# Substitutions in a nanobody against Pseudonaja textilis acidic phospholipase A2 1

The nanobody covered a largely helical surface of acidic phospholipase A2 1 from Pseudonaja textilis. Its CDR3 loop lay against a hydrophobic pocket near the target's N-terminus, while CDR2 and the adjoining framework covered a mixed charged and nonpolar patch toward the C-terminus. All structures and binding effects described here were computed, not measured.

Target sequence: SLDDFSNLITCANRGSRSWLDYAHYGCFCGSGGSGTPVDDLDRCCQVHDNCFGDAEKLPACNYLFSGPYWNPYSYKCNEGEITCTDDNDECAAFICNCDRTAAICFAGATYNDENFMVTIKKKNICQ

Starting nanobody: QLQLVESGGGLVQAGGSMRLSCAASGSISLYLMGWHRQAPGKQRELVAAILNGRTGYDDSVKGRFTISRDNTKNTVYLQMNSLKVEDTAVYYCAREGSSFMGGSTYWGQGTQVTVSS

Here is the predicted structure of the unmutated complex.
Amino acid sequence: SLDDFSNLITCANRGSRSWLDYAHYGCFCGSGGSGTPVDDLDRCCQVHDNCFGDAEKLPACNYLFSGPYWNPYSYKCNEGEITCTDDNDECAAFICNCDRTAAICFAGATYNDENFMVTIKKKNICQ
Amino acid sequence: QLQLVESGGGLVQAGGSMRLSCAASGSISLYLMGWHRQAPGKQRELVAAILNGRTGYDDSVKGRFTISRDNTKNTVYLQMNSLKVEDTAVYYCAREGSSFMGGSTYWGQGTQVTVSS
């Protein structure tokens, strides 16, 4: 779920940056995107978007009432290390791994403040 | 369902100021809130947005418009200064949908702003 994802982001960066800073960034973070990623952080979001696209194709996820963002999953955070636990069904496990991968990617990428809400500042940047 | 109600629109002379308000029936604190506008014959465009105290503006309004929010009142504001005739539009408050939330954008009914020369 989104609450779970926000906690994974916080886990991976050890609380150094609010998860809300990633919610509307570049062309791919926070909305279905188009164009070319503007930086490495935006590329993390493109990969995450694609991962969720793959989850929507899983039969185990096709029966979900609210879609992938509203399904909670089970995870642990130990000193910045994220674990998706064995308590997850197939769909929850897949979504947890999408989110885990993104959270780790975000923590390792440079945050460029000029790319926050860039789609409102430069309407054509994402084509 | 979340309801958004805009107020504060009306007629104003060019160079004047106006403050729009958007009251939400539920929590907005974790969501991108935006002001869009639609001029006659044009598509609706996002002109200002706010999330987590950070703001973004379309170039046509930057320096003249200020978006803010009061989370204790579930209210978003748009302060519009140095208004121009081309700012004439219906202004809509929105709680933006996102791939993170899995939801649709929620729209208010809109409030008319008319700037006369």

Numbering is sequential along each chain, without an antibody scheme. Initially, binder Phe100 occupied the pocket, binder Arg54 formed salt bridges with target Asp21 and Asp113, and binder Asp58 paired with target Lys123. Each variant was built on and compared with the template, meaning the best design up to that point.

## 1. Tyr31Leu/Arg54Phe/Thr55Lys

Adopting Tyr31Leu/Arg54Phe/Thr55Lys was predicted to cause a large loss of binding. No reliable complex emerged. Binder Tyr31 in CDR1 and Thr55 in CDR2 had only grazed the target, whereas Arg54 had supplied salt bridges and a hydrogen bond to target Tyr111. Phenylalanine can provide neither, making that substitution the likeliest cause, although it was not isolated.

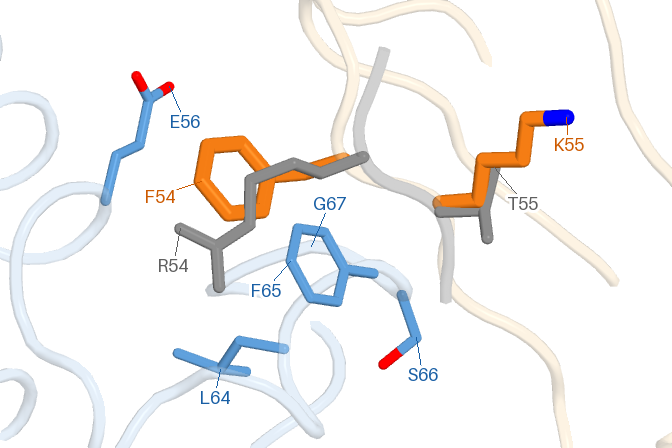
Arg54Phe/Thr55Lys near target Glu56, Leu64 and Phe65, with the template overlaid on the variant's pose (old side chains gray, new orange, target residues blue). Dashes in these pictures mark polar contacts in a single prediction; the discussion ignores those that don't recur across predictions.

## 2. Ala49Tyr/Leu51Glu/Asp58Glu

Ala49Tyr/Leu51Glu/Asp58Glu was, by prediction, probably a far worse binder. It could not be placed with confidence. In the template's CDR2, Ala49 had rested on target Met117, Leu51 had skirted a mostly nonpolar patch, and Asp58 had paired with target Lys123. Crowding by tyrosine or a charge in nonpolar surroundings may have been responsible.

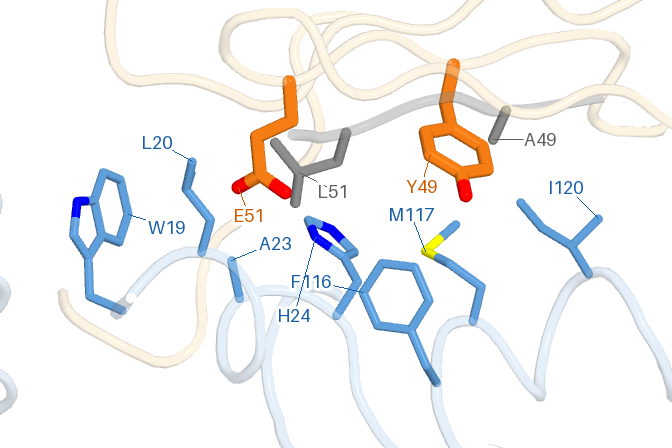
Leu51Glu/Ala49Tyr with target Leu20, His24, Phe116 and Met117.

## 3. Ser99Arg

For the binder carrying Ser99Arg, predicted association was on par with the template. Both side chains only brushed the target around Gly30, Ser31 and Asp49, and arginine formed no salt bridge. Binder Phe100 gained target Ile9, but it and Met101 lost their packing against target Leu2. The substitution was not retained.

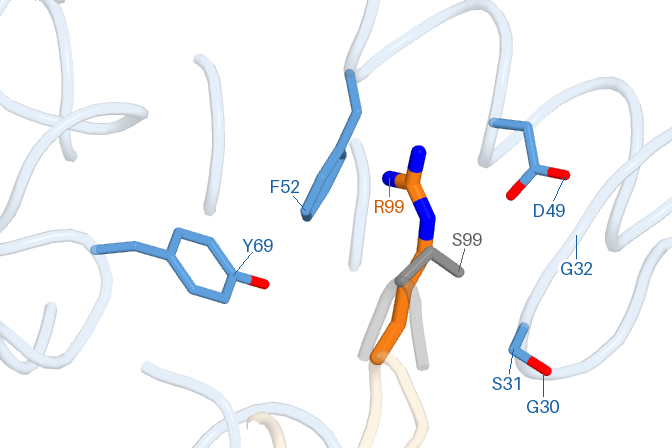
Ser99Arg with target Gly30, Ser31, Asp49 and Phe52.

## 4. Leu30Glu/Leu51Phe/Gly56Val

The Leu30Glu/Leu51Phe/Gly56Val variant, set against the template, was a weaker binder in the model. Binder Glu30 stayed peripheral, Phe51 settled against target Leu20, Ala23, His24 and Phe116, and binder Val56 reached target Met117, Ile120 and Lys121. However, binder Arg54 lost its salt bridge to target Asp21 and lay near the positive Lys121 instead of Arg17. That disturbance may have outweighed the added packing.

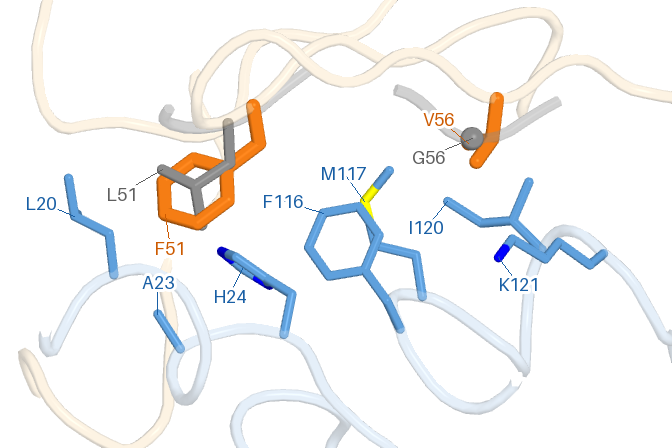
Leu51Phe/Gly56Val with target Leu20, His24, Phe116, Ile120 and Lys121.

## 5. Thr55Ala/Gly102Arg/Thr105Glu

Introducing Thr55Ala/Gly102Arg/Thr105Glu was expected to reduce binding. Unlike glycine, Arg102 in CDR3 engaged the target, lying against Phe52 and forming a salt bridge with Glu56. Binder positions 55 and 105 made little or no contact before or after. Binder Phe100 lost packing with target Leu2 and Ala23, suggesting that the new ion pair did not compensate for a poorer pocket fit.

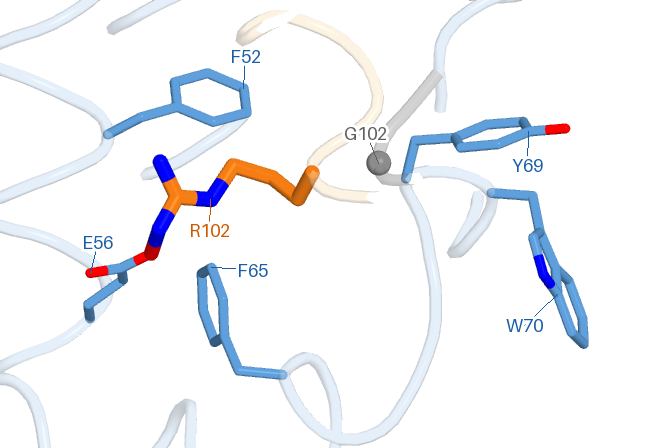
Gly102Arg with target Phe52, Glu56 and Tyr69.

## 6. Phe100Leu

The prediction for Phe100Leu pointed to a worse binder. Leucine kept contact with target Phe5, Tyr22 and Ala23 but no longer reached Leu2 or Gly30. Hydrophobicity alone therefore seemed insufficient at this CDR3 position, where a broad aromatic ring probably filled the pocket better.

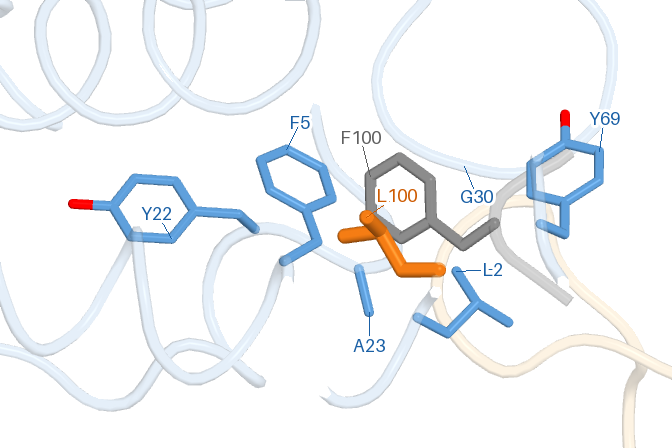
Phe100Leu with target Leu2, Phe5, Tyr22, Ala23 and Gly30.

## 7. Asn52Tyr/Arg54Trp

For the binder carrying Asn52Tyr/Arg54Trp, computed association was strongly disfavored relative to the template. No dependable binding geometry was found. Binder Asn52 had lain against target Leu20, and binder Arg54 had paired with the target's aspartates. The aromatic replacements added bulk and removed a complementary charge, either of which could have unseated CDR2.

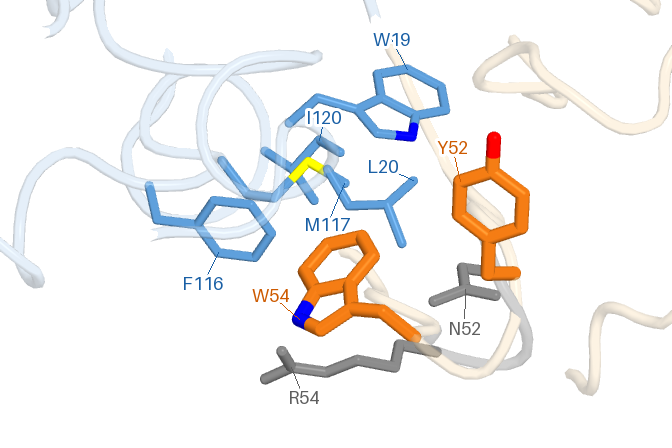
Arg54Trp/Asn52Tyr near target Trp19, Leu20 and Phe116, with the template overlaid on the variant's pose.

## 8. Phe100Tyr/Gly102Ile

The Phe100Tyr/Gly102Ile variant was modelled as a slightly weaker binder than the template. Tyrosine kept target Ala23 and Gly30 and added Cys29, but lost Leu2, Phe5 and Tyr22, perhaps because its hydroxyl suited the nonpolar lining poorly. Binder Ile102 made new contacts with target Leu2, Pro68 and Tyr69, which may have offset part of the cost.

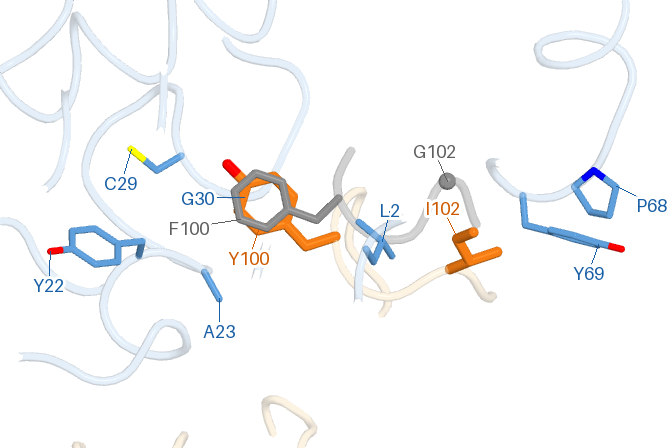
Phe100Tyr/Gly102Ile with target Leu2, Ala23, Cys29, Pro68 and Tyr69.

## 9. Phe100Trp/Met101Arg

Taking on Phe100Trp/Met101Arg was predicted to improve binding. Tryptophan retained target Phe5, Tyr22, Ala23 and Gly30, gave up Leu2, and extended to Cys29 and Phe106. Binder Arg101 lay against target Leu2, as methionine had. Fuller occupation of the pocket by the larger ring was a plausible explanation, though the two substitutions were not separated here. This variant became the template.

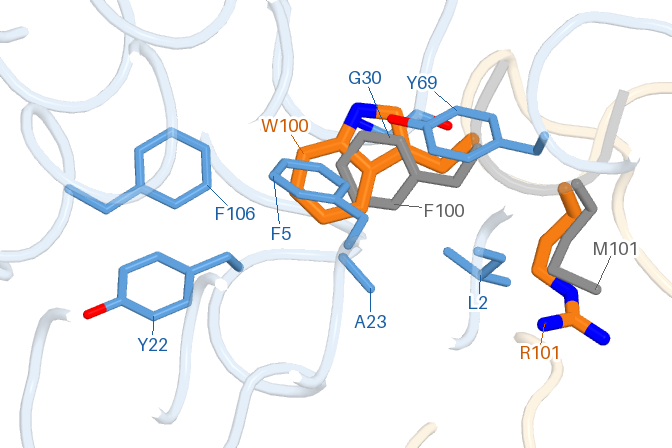
Phe100Trp/Met101Arg with target Leu2, Phe5, Tyr22 and Phe106.

## 10. Asn52Gln/Ser98His/Ser99Trp

Asn52Gln/Ser98His/Ser99Trp was probably a worse binder, according to the computation. The template's serines had hydrogen-bonded to the backbone of target Gly30 and Ser31. Their replacements packed elsewhere, histidine against target Leu2 and Trp70, and tryptophan against Leu2, Trp19 and Ala23. Binder Trp100 gained hydrogen bonds but lost target Ala23, consistent with bulky neighbors rearranging CDR3. Binder Gln52 preserved the contact with target Leu20.

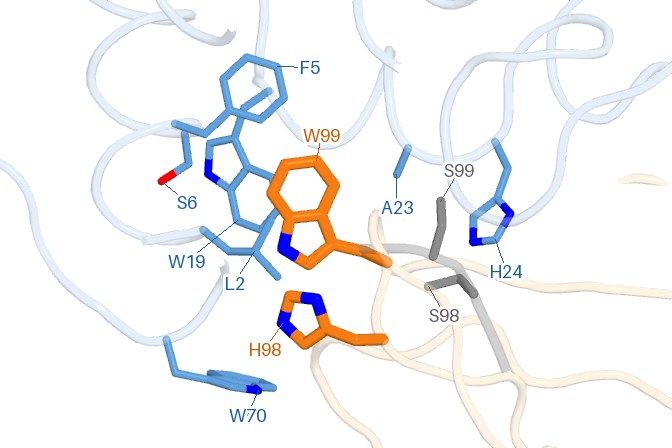
Ser99Trp/Ser98His near target Leu2, Trp19, Ala23 and Trp70, with the template overlaid on the variant's pose.

## 11. Asn52His

With Asn52His, predicted association was heavily disfavored relative to the template. The complex could no longer be modelled reliably. Asparagine had rested against target Leu20, and the imidazole ring may have been difficult to accommodate there, but that contact alone did not explain so large an effect.

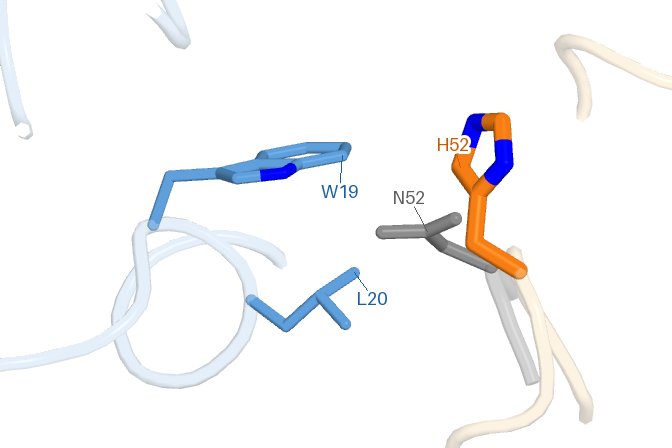
Asn52His near target Trp19 and Leu20, with the template overlaid on the variant's pose.

## 12. Ile50Asn/Leu51Tyr/Ser99Gln

The Ile50Asn/Leu51Tyr/Ser99Gln variant, compared with the template, was a much weaker binder by prediction. Binder Tyr51 extended its packing beyond target His24, and binder Gln99 kept the backbone hydrogen bond to target Gly30. Elsewhere, binder Asn52 lost target Leu20, and framework Leu46 lost its hydrogen bond to target Lys123. These changes did not readily explain the size of the loss. Binder Ile50 had scarcely met the target, so it may instead have supported CDR2 internally.

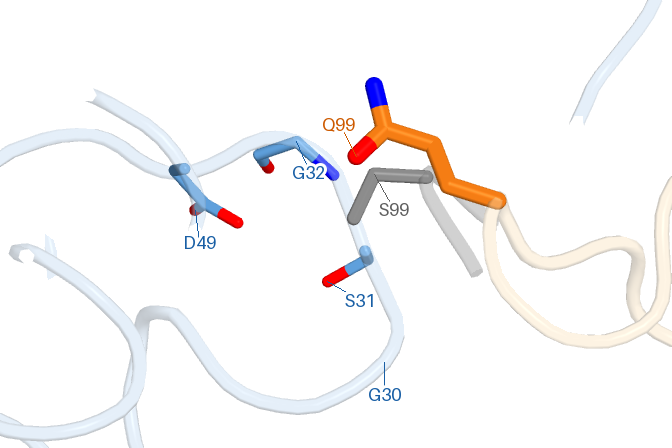
Ser99Gln with target Gly30, Ser31, Gly32 and Asp49.

## 13. Gly56Ala/Gly97Ser/Ser99Pro

Adding Gly56Ala/Gly97Ser/Ser99Pro was expected to improve binding slightly. The alanine methyl group met target Phe116 and Met117, where glycine had offered little. Proline exchanged serine's hydrogen bonds to target Gly30 and Ser31 for packing against Trp19. Binder Ser97 made no persistent contact, while Glu96 gained a hydrogen bond to target His24. This mix of gains and losses was consistent with a small net benefit, and all three substitutions entered the template.

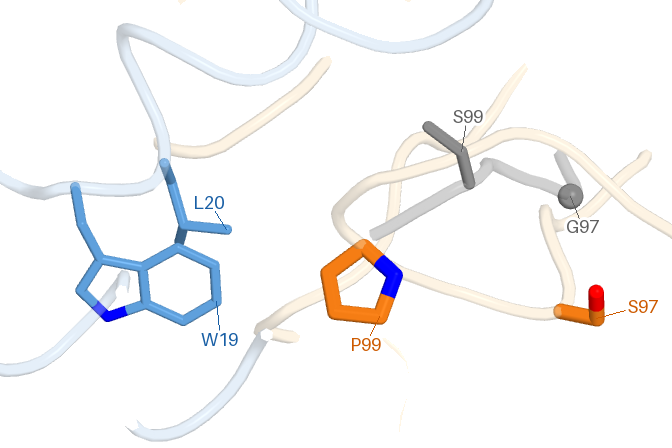
Ser99Pro/Gly97Ser near target Trp19 and Leu20, with the template overlaid on the variant's pose.

## 14. Trp100Phe

The prediction for Trp100Phe indicated a worse binder. Both rings contacted target Leu2, Phe5, Ile9, Trp19, Tyr22 and Ala23, but phenylalanine lacked the hydrogen bond to Ser6. This reversion isolated a preference for tryptophan, plausibly reflecting its larger surface and, in this template, its ability to donate a hydrogen bond.

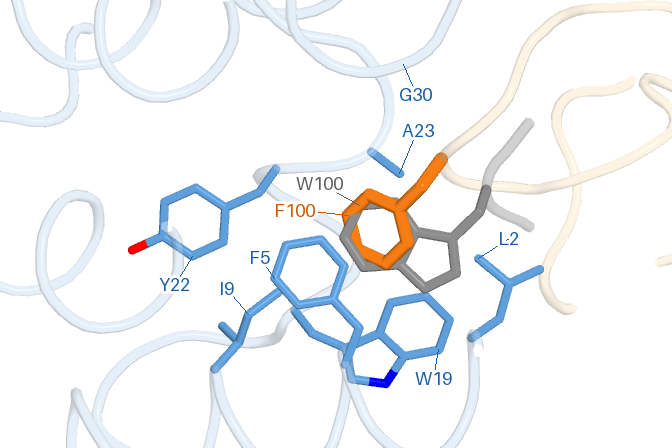
Trp100Phe with target Leu2, Phe5, Ile9, Trp19 and Tyr22.

## 15. Leu51Asn/Arg54Ile

For the binder carrying Leu51Asn/Arg54Ile, computed association was far less favorable than for the template. No credible placement was obtained. Binder Leu51 had packed against target Leu20, His24 and Phe116, a role poorly suited to asparagine, and isoleucine could not reproduce arginine's salt bridges. Either change could have contributed.

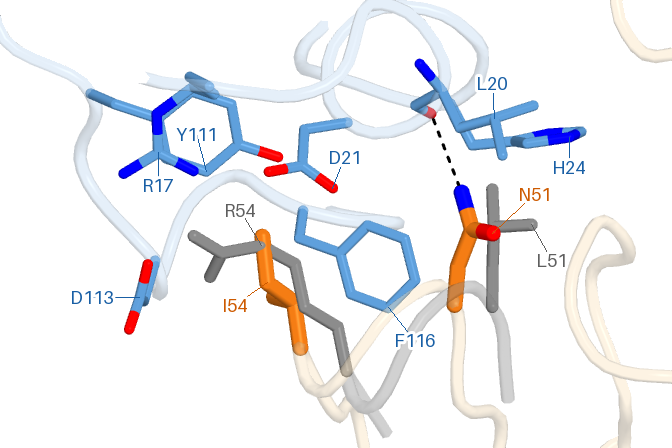
Arg54Ile/Leu51Asn with target Leu20, Asp21, Asp113 and Phe116.

## 16. Thr105Val

The Thr105Val variant, set against the template, was predicted to be a stronger binder. Neither side chain made sustained contact with the target, so the effect appeared indirect, perhaps through the conformation of CDR3. Binder Trp100 lost its hydrogen bond to target Ser6 but gained Tyr69 and Phe106, and binder Arg101 gained target Trp70. Valine was carried forward.

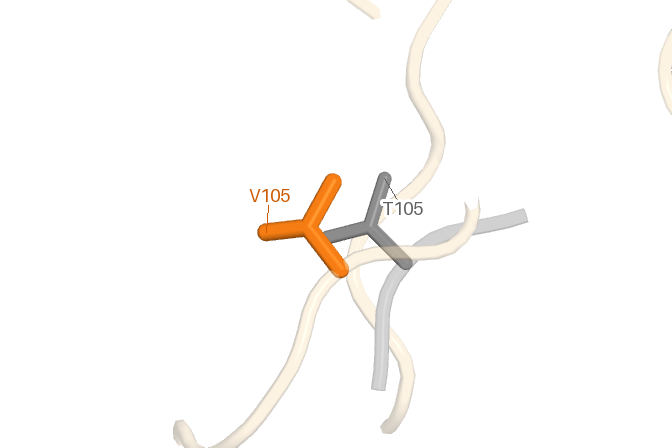
Thr105Val, with no target residue close enough to be drawn.

## 17. Ala56Phe

Introducing Ala56Phe was computed to cause a large loss of binding. The ring lay against target Ile120 and Lys121 instead of Phe116 and Met117. Binder Asp58 lost its salt bridge to target Lys123, and binder Arg54 lost packing with target Tyr111. Phenylalanine was probably too large for alanine's niche and displaced its neighbors.

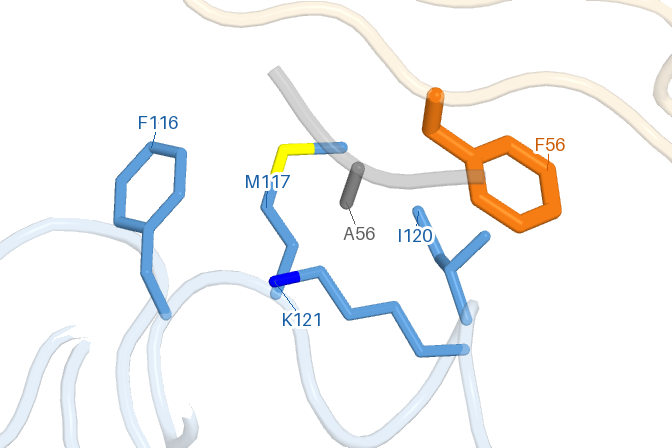
Ala56Phe with target Phe116, Met117, Ile120 and Lys121.

## 18. Leu51Ile/Trp100Phe/Arg101Leu

Leu51Ile/Trp100Phe/Arg101Leu was, in the model, probably a worse binder. Phenylalanine gained target Trp19 but lost Gly30 and Phe106. Binder Leu101 kept target Tyr69 and Trp70 but lost Leu2 and the hydrogen bond to the Tyr69 backbone. Binder Ile51 traded target Phe116 for His24 and Met117, and binder Arg54 lost its salt bridge to target Asp113. Only Trp100Phe had been shown to be unfavorable alone.

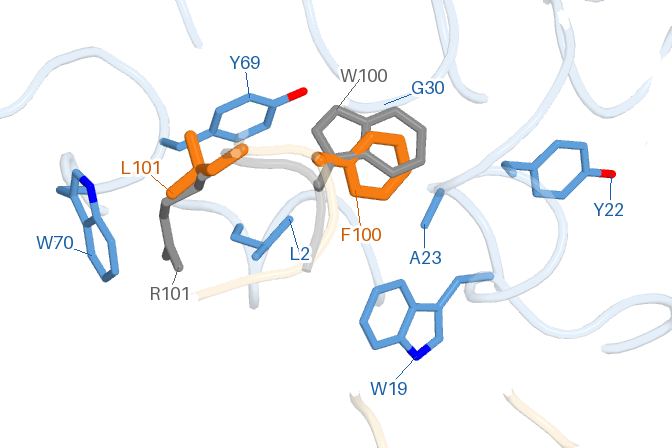
Trp100Phe/Arg101Leu with target Leu2, Trp19, Tyr69 and Trp70.

## The resulting design and the target's preferences

The best design was variant 16, which carried Gly56Ala/Gly97Ser/Ser99Pro/Phe100Trp/Met101Arg/Thr105Val. It was predicted to bind far better than the starting nanobody, with a confidently modelled interface.

Final sequence: QLQLVESGGGLVQAGGSMRLSCAASGSISLYLMGWHRQAPGKQRELVAAILNGRTAYDDSVKGRFTISRDNTKNTVYLQMNSLKVEDTAVYYCARESSPWRGGSVYWGQGTQVTVSS

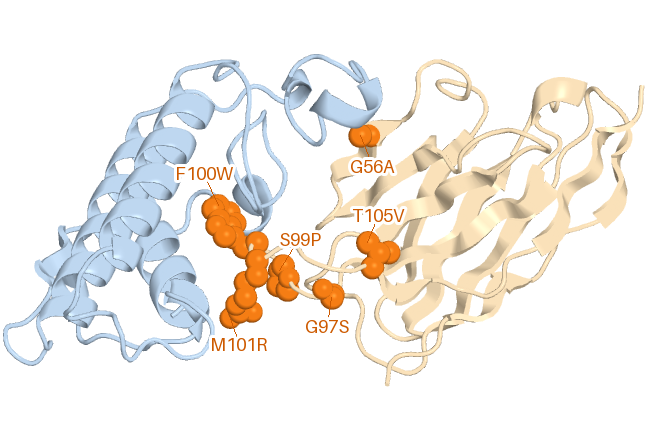
The final complex, with the target pale blue, the binder pale orange and side chains differing from the start as orange spheres.

In CDR3, the predictions favored tryptophan at binder position 100, filling the pocket lined by target Leu2, Phe5, Tyr22, Ala23 and Phe106. The best design flanked it with Pro99, against target Trp19, and Arg101, which combined packing with a hydrogen bond to the backbone of target Tyr69. Neither was tested alone. Valine was preferred to threonine at binder position 105, despite making no direct contact.

In CDR2, the predictions favored a positive Arg54 opposite target Asp21 and Asp113, an acidic Asp58 opposite target Lys123, and a compact Asn52 against target Leu20. Leucine at binder position 51 and a small alanine at 56 suited the nonpolar surface around target Phe116 and Met117. Every variant lacking Arg54 fared far worse, although each carried other substitutions. Overall, the predictions argued against removing that charge, placing rings at binder positions 52 or 56, shrinking the side chain at 100, or adding peripheral contacts at the expense of the pocket and the existing salt bridges.